User: The target is human UPF0696 protein C11orf68.

Target sequence: EDGFTAEHLAAEAMAADMDPWLVFDARTTPATELDAWLAKYPPSQVTRYGDPGSPNSEPVGWIAVYGQGYSPNSGDVQGLQAAWEALQTSGRPITPGTLRQLAITHHVLSGKWLMHLAPGFKLDHAWAGIARAVVEGQLQVAKVSPRAKEGGRQVICVYTDDFTDRLGVLEADSAIRAAGIKCLLTYKPDVYTYLGIYRANRWHLCPTLYESRFQLGGSARGSRVLDRANNVELT

Starting minibinder: SETIEVTVTEETSPEEVAEEIVKALEEGAEKVRLTAYGREAIERALEAIIIVAKRLGYRITVTIEREDGKYIITISLEKE

Co-folded model of the target and the binder:
Amino acid sequence: EDGFTAEHLAAEAMAADMDPWLVFDARTTPATELDAWLAKYPPSQVTRYGDPGSPNSEPVGWIAVYGQGYSPNSGDVQGLQAAWEALQTSGRPITPGTLRQLAITHHVLSGKWLMHLAPGFKLDHAWAGIARAVVEGQLQVAKVSPRAKEGGRQVICVYTDDFTDRLGVLEADSAIRAAGIKCLLTYKPDVYTYLGIYRANRWHLCPTLYESRFQLGGSARGSRVLDRANNVELT
Amino acid sequence: SETIEVTVTEETSPEEVAEEIVKALEEGAEKVRLTAYGREAIERALEAIIIVAKRLGYRITVTIEREDGKYIITISLEKE
Repeated sequence: EDGFTAEHLAAEAMAADMDPWLVFDARTTPATELDAWLAKYPPSQVTRYGDPGSPNSEPVGWIAVYGQGYSPNSGDVQGLQAAWEALQTSGRPITPGTLRQLAITHHVLSGKWLMHLAPGFKLDHAWAGIARAVVEGQLQVAKVSPRAKEGGRQVICVYTDDFTDRLGVLEADSAIRAAGIKCLLTYKPDVYTYLGIYRANRWHLCPTLYESRFQLGGSARGSRVLDRANNVELT
Repeated sequence: SETIEVTVTEETSPEEVAEEIVKALEEGAEKVRLTAYGREAIERALEAIIIVAKRLGYRITVTIEREDGKYIITISLEKE
């Protein structure tokens, strides 16, 4: 369909990961400084490459907030990738259970709730609510993309440490809703990202495990979460 | 209308709970209510629900509530 486009997108994603990040790290920065930092670096104004009039003069790959309890652990990503290559040549079936077991074996268990918002007040407000939830300990770590040149939608990623911990994933959804977020959320394990498995893939795997929809007044949780692979809806 | 109660513990087999739930629903139960204490029991209950959904072959809706330090999971059948 567009192999050149896919390679271009992959290269841009790698570049963002490698460029400097703007980070508020609650492990080393007092919580009282958060509001000033949010005001200085609203994601709708921080530009990817440091455009004139931006708060940043240098490229920014991501804007992130690390919680007090955040402990980075990507797991054995290289071992995961090697095992994935071996599996593909083995002739064995590749199923969602296969990916789950690879993730467990190599301790690549993180995942993230994703939301996509246009630049502007709604995005900046949502990010501020998420950032406060991270600093207050209801969430562990989040990042938001900077503004792209053409003003496309930006993404907020809210991480959980174990996608196989269904309750933990649901608790993160609840914390996001408690921060006032009403948009659609989707959940993707990092194992799919590290292996380059996107929505259009030859194994027909679905990298999105859950969808969360805001639900006013109908649920103690404040949302309706669909496990699409298993066709179970949680409220 | 009949509600079947199932207690899930850290030692409970999700497969066995799922069989109990499917049997109850086939016998006409309108609701199944699982009670689980603690994170591991809750995970086992959720795993059992996934097995039930696969056996039934249609979407099921689960309400998750917390009461006095325990979780109550209610399975409701949806027609269409």

Model: Every structure, gain, loss and tie described here is a computational estimate rather than a measurement.

User: With the starting binder as the template, how would R66→K plus Y71→T change the interaction?

Model: They are predicted to weaken it greatly. Binder Y71, on strand 4, rests against target L167, while R66, on strand 3, has no steady partner. The variant cannot be placed reliably, so its contacts offer no explanation.

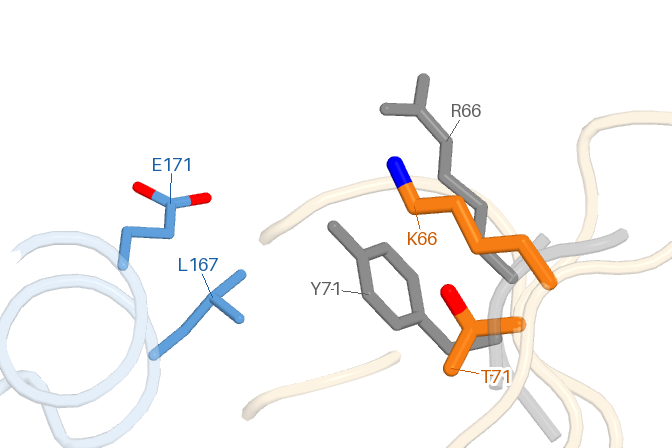
Y71→T and R66→K near target L167 and E171, with old side chains gray, new ones orange and target residues blue. Only one of the repeated predictions is pictured each time, with dashes for its possible hydrogen bonds; a bond that most other predictions lack is treated as absent in the text.

User: Would you expect R66→K, Y71→T and I73→Y to loosen the binder's hold?

Model: Yes, the predicted hold loosens sharply. Binder K66 reaches target L167, but neither T71 nor Y73 engages, and binder R39 loses target L167 and E171. The template stays.

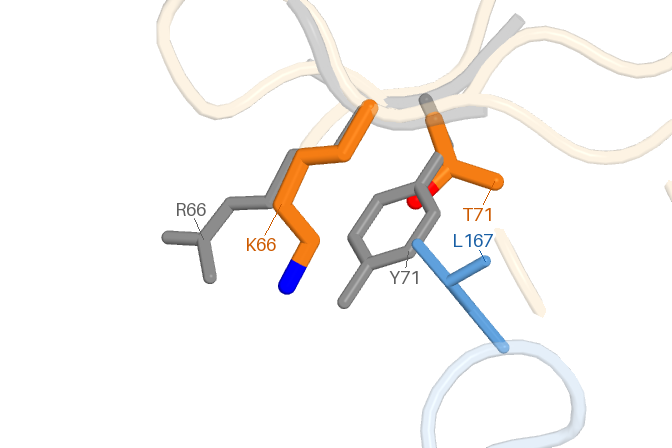
Y71→T and R66→K near target L167, with the old binder overlaid on the new pose.

User: What is the net effect of L46→W with T61→R?

Model: A net gain in predicted binding, making this the template. On helix 2, binder L46 touches target R166, whereas the larger tryptophan also reaches L234. On strand 3, R61 replaces threonine's glancing contacts with a salt bridge to target E233 and packing against T235. Either edit could be responsible.

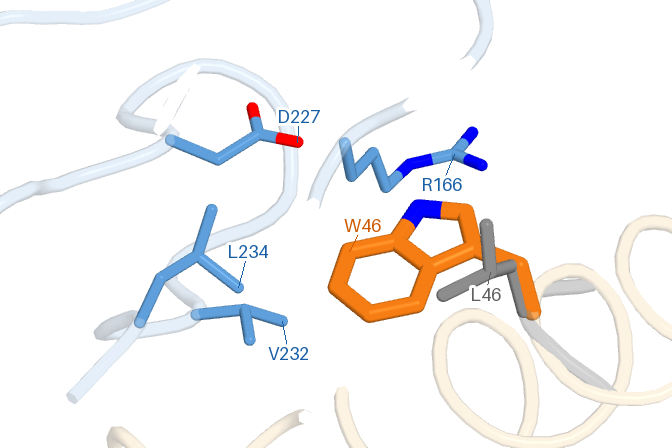
L46→W among target R166, D227, V232 and L234, with the old binder overlaid.

User: Does R59→H make the binder stickier?

Model: No, it is predicted to be less sticky. The binder's loop arginine lies along target L226, N231 and E233, while histidine keeps only the hydrogen bond to N231. That packing apparently outweighs the cost of sitting near positively charged target R224 and R228.

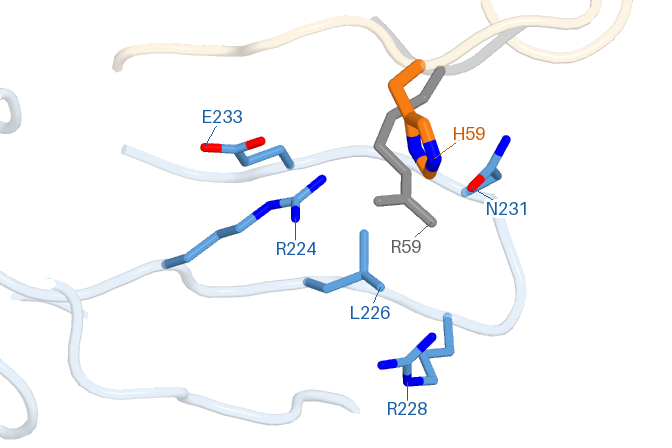
R59→H beside target R224, L226, R228, N231 and E233.

User: True or false: the R61→T variant would outperform the template.

Model: True in the predictions, and it becomes the template. Threonine gives up the salt bridge to target E233 but still touches T235, and binder Y71 gains hydrogen bonds to the target backbone at R166 and L167. Only L46→W now differs from the start, so tryptophan earns credit for the earlier gain.

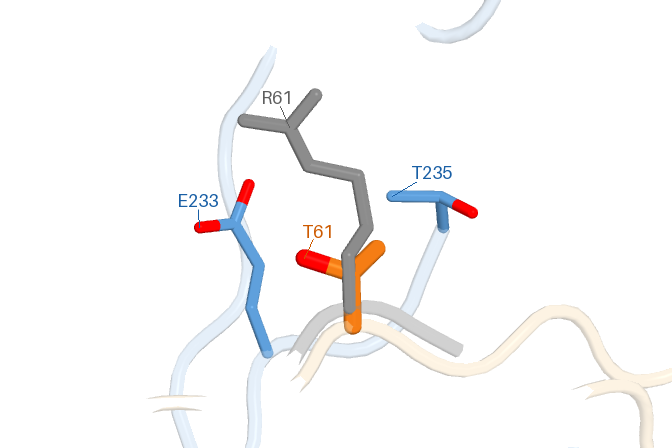
R61→T beside target E233 and T235.

User: Where does the variant with R39→L and Y71→K land relative to the template?

Model: Far below it in predicted binding. Binder R39, on helix 2, forms a salt bridge with target D162 and a hydrogen bond with T164, which leucine's side chain cannot do. Binder K71 keeps none of tyrosine's contacts with target D165, R166 and L167. Either loss could matter.

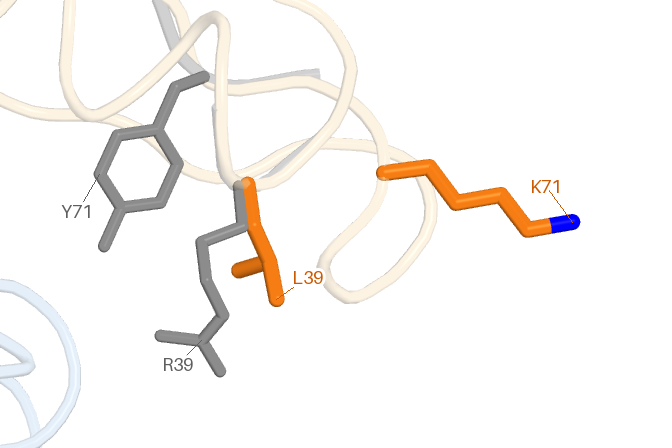
Y71→K and R39→L, with the old binder overlaid and no target residue near enough to draw.

User: How would E2→K, V52→A and T61→V change the interaction?

Model: They are predicted to weaken it. Binder positions 2 and 52 have no steady partner before or after, and V61 only grazes target E233 and T235. Next door, binder V62 loses its packing with target L234 and a backbone hydrogen bond to T235, which may contribute.

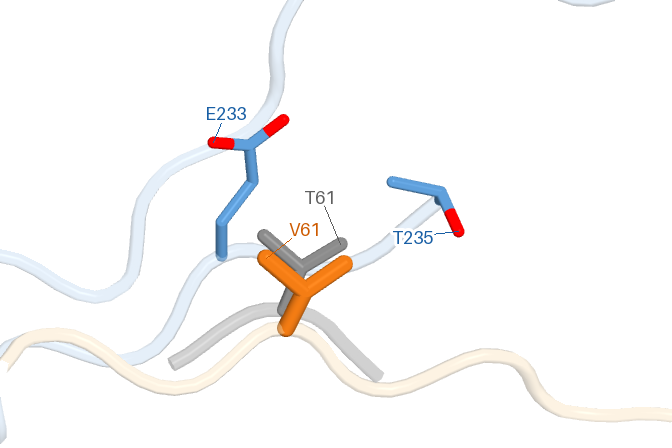
T61→V near target E233 and T235.

User: Would you expect T61→V with I73→Y to loosen the hold?

Model: No, the modelled hold tightens, and both edits enter the template. Valine again just brushes the target. On strand 4, tyrosine adds a hydrogen bond to target R166 where isoleucine had no partner, and binder I64 gains backbone pairing with target T235. The new bonds plausibly help, though neither edit is isolated.

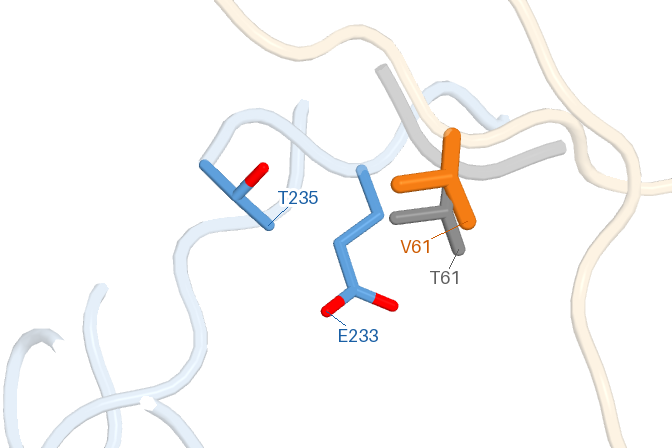
T61→V alongside target E233 and T235.

User: What is the net effect of E43→Q with W46→E?

Model: A net loss in predicted binding. Neutral binder Q43 hydrogen-bonds to target T164 but forfeits glutamate's salt bridges to R100 and R166. Binder E46 makes its own bridge to target R166 but lacks tryptophan's contact with L234. Moving the charge seems poor compensation.

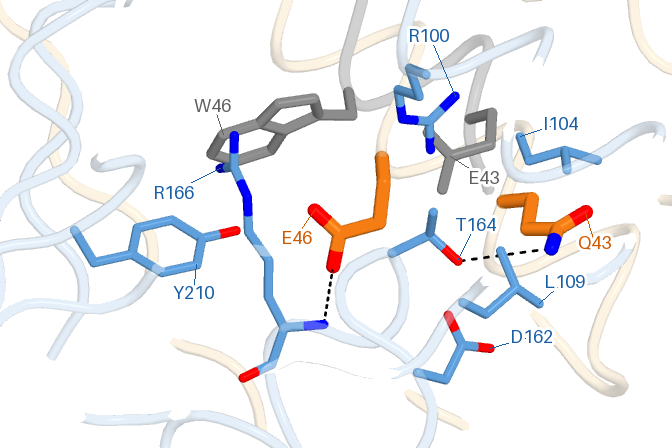
E43→Q and W46→E among target residues including R100, I104, T164 and R166.

User: Do V52→A, R66→K and Y71→T make the binder stickier?

Model: No, the predictions suggest it is probably less sticky. Binder K66 still touches target L167 but drops arginine's salt bridge to D165. The short T71 loses tyrosine's contacts with target D165, R166 and L167, and binder position 52 remains unengaged. Thinner coverage of this patch may be the cost, and the template stays.

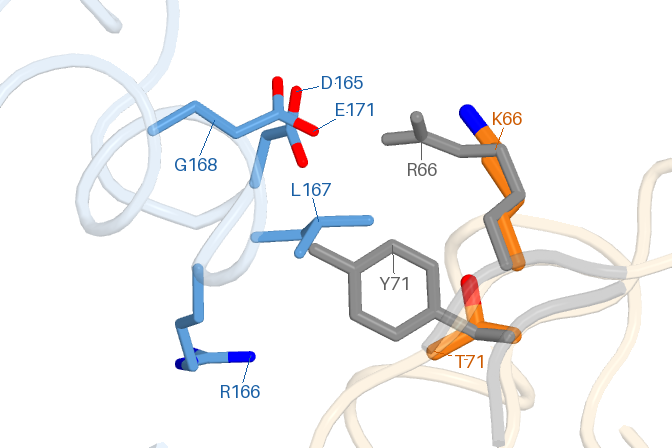
Y71→T and R66→K near target D165, R166, L167 and E171.

User: True or false: the variant with V52→A and V61→T would outperform the template.

Model: False, it is predicted to underperform. The edited positions explain little, since 52 makes no steady contact and 61 only skims the target either way. Elsewhere, binder I64 and Y73 both lose target R166, suggesting an indirect effect.

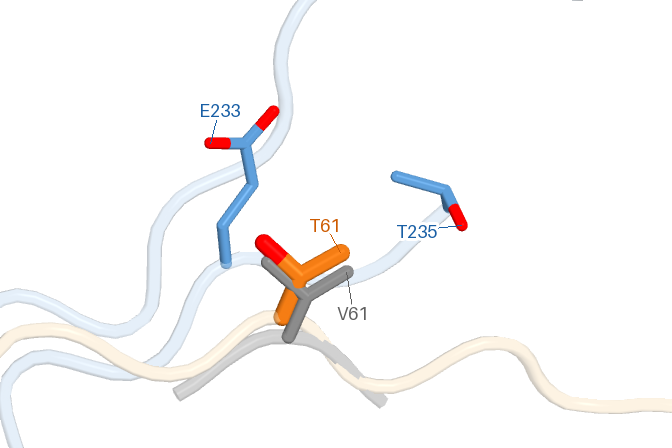
V61→T beside target E233 and T235.

User: Where does the variant with E26→K and K54→H land?

Model: On par in predicted binding, so the template stays. Binder position 26, on helix 1, engages nothing either way. H54, on helix 2, adds a hydrogen bond to target N230, perhaps offset by binder I64 losing target L170.

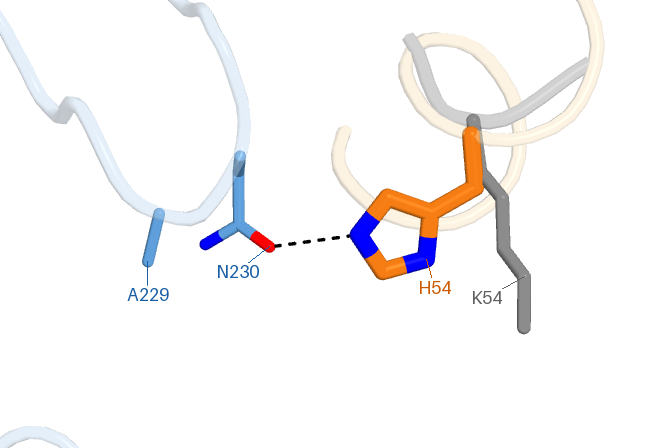
K54→H next to target A229 and N230.

User: How would E26→K with Y71→I change the interaction?

Model: They are predicted to strengthen it, and both join the template. The contacts do not explain why. Binder K26 has no steady partner, and I71 gives up tyrosine's hydrogen bonds to target D165, R166 and L167. Those bonds appear dispensable here.

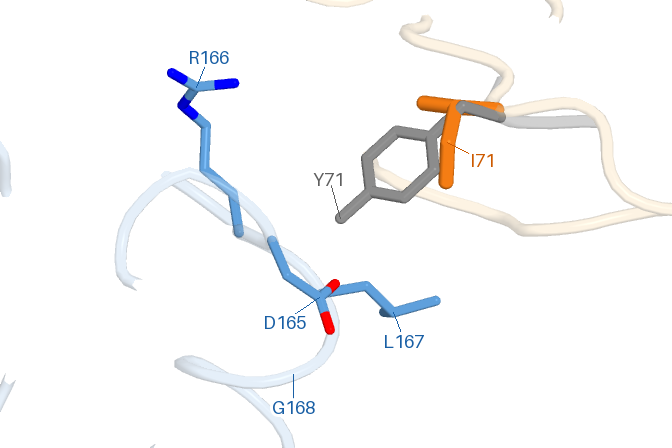
Y71→I near target D165, R166, L167 and G168.

User: Would you expect I42→S, E43→T and G57→L to loosen the hold?

Model: Yes, the computed hold loosens greatly. Binder E43 bridges target R100 and R166 and lies against I104 and T164, whereas short, uncharged threonine scarcely reaches R100. Binder S42 loses isoleucine's faint contact with target R166, and loop position 57 stays unengaged. The lost charge pairing is a likely cause, although the other edits could disturb the binder's fold.

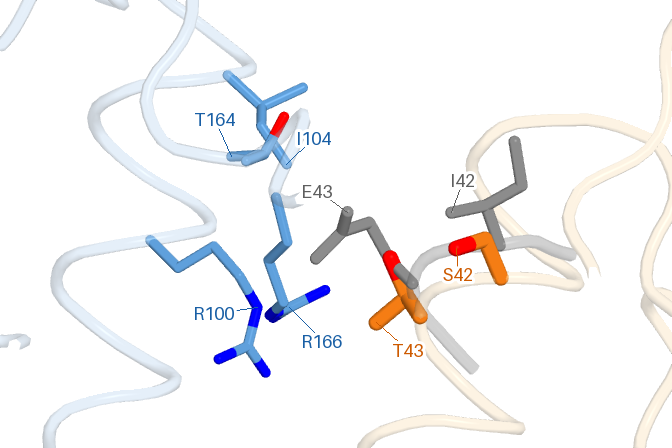
E43→T and I42→S near target R100, I104, T164 and R166.

User: What is the net effect of Y58→A, V61→N and V62→Y?

Model: A large net loss in predicted binding. Binder Y58 and V61 touch the target only lightly, but V62 sits against target V232 and pairs its backbone with E233 and T235. A bulky tyrosine might disrupt that pairing, but with no reliable placement for the variant, this is conjecture.

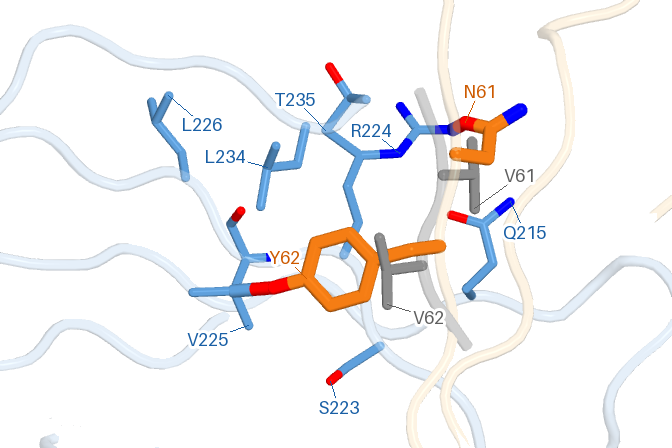
V62→Y and V61→N near target R224, L226, L234 and T235, with the old binder overlaid.

User: Which design is best overall?

Model: The template carrying E26→K, L46→W, T61→V, Y71→I and I73→Y. Its predicted binding is far better than the starting binder's, and its interface is modelled with confidence.

Final sequence: SETIEVTVTEETSPEEVAEEIVKALKEGAEKVRLTAYGREAIERAWEAIIIVAKRLGYRIVVTIEREDGKIIYTISLEKE

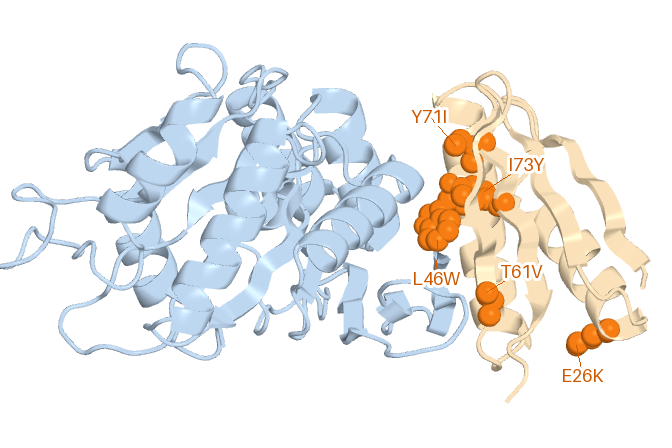
The whole final complex, with the target pale blue, the binder pale orange and side chains that differ from the start as orange spheres.

User: What does this target want from a binder?

Model: The predictions favor a binder strand that pairs backbone to backbone with target N231, E233 and T235. Branched hydrophobic side chains at binder I60, V62 and I64 cover target V232, L234 and L167, while the long R59 lies across target L226 and N231.

They also favor surrounding target R166 with a large aromatic at binder 46, the best-isolated gain, an acid at 43 that also reaches target R100, and a hydrogen-bonding tyrosine at 73. Binder arginines 39 and 66 complement target D162 and D165. Support for positions 39, 43, 66 and 73 comes only from combined edits.

They disfavor histidine at binder 59 and arginine at 61, despite the latter's salt bridge. Variants that remove the charge at 39 or 43, enlarge 62 or put alanine at 52 also tend to fare worse, always alongside other edits. With the same caveat, isoleucine looks a better choice at 71 than threonine or lysine.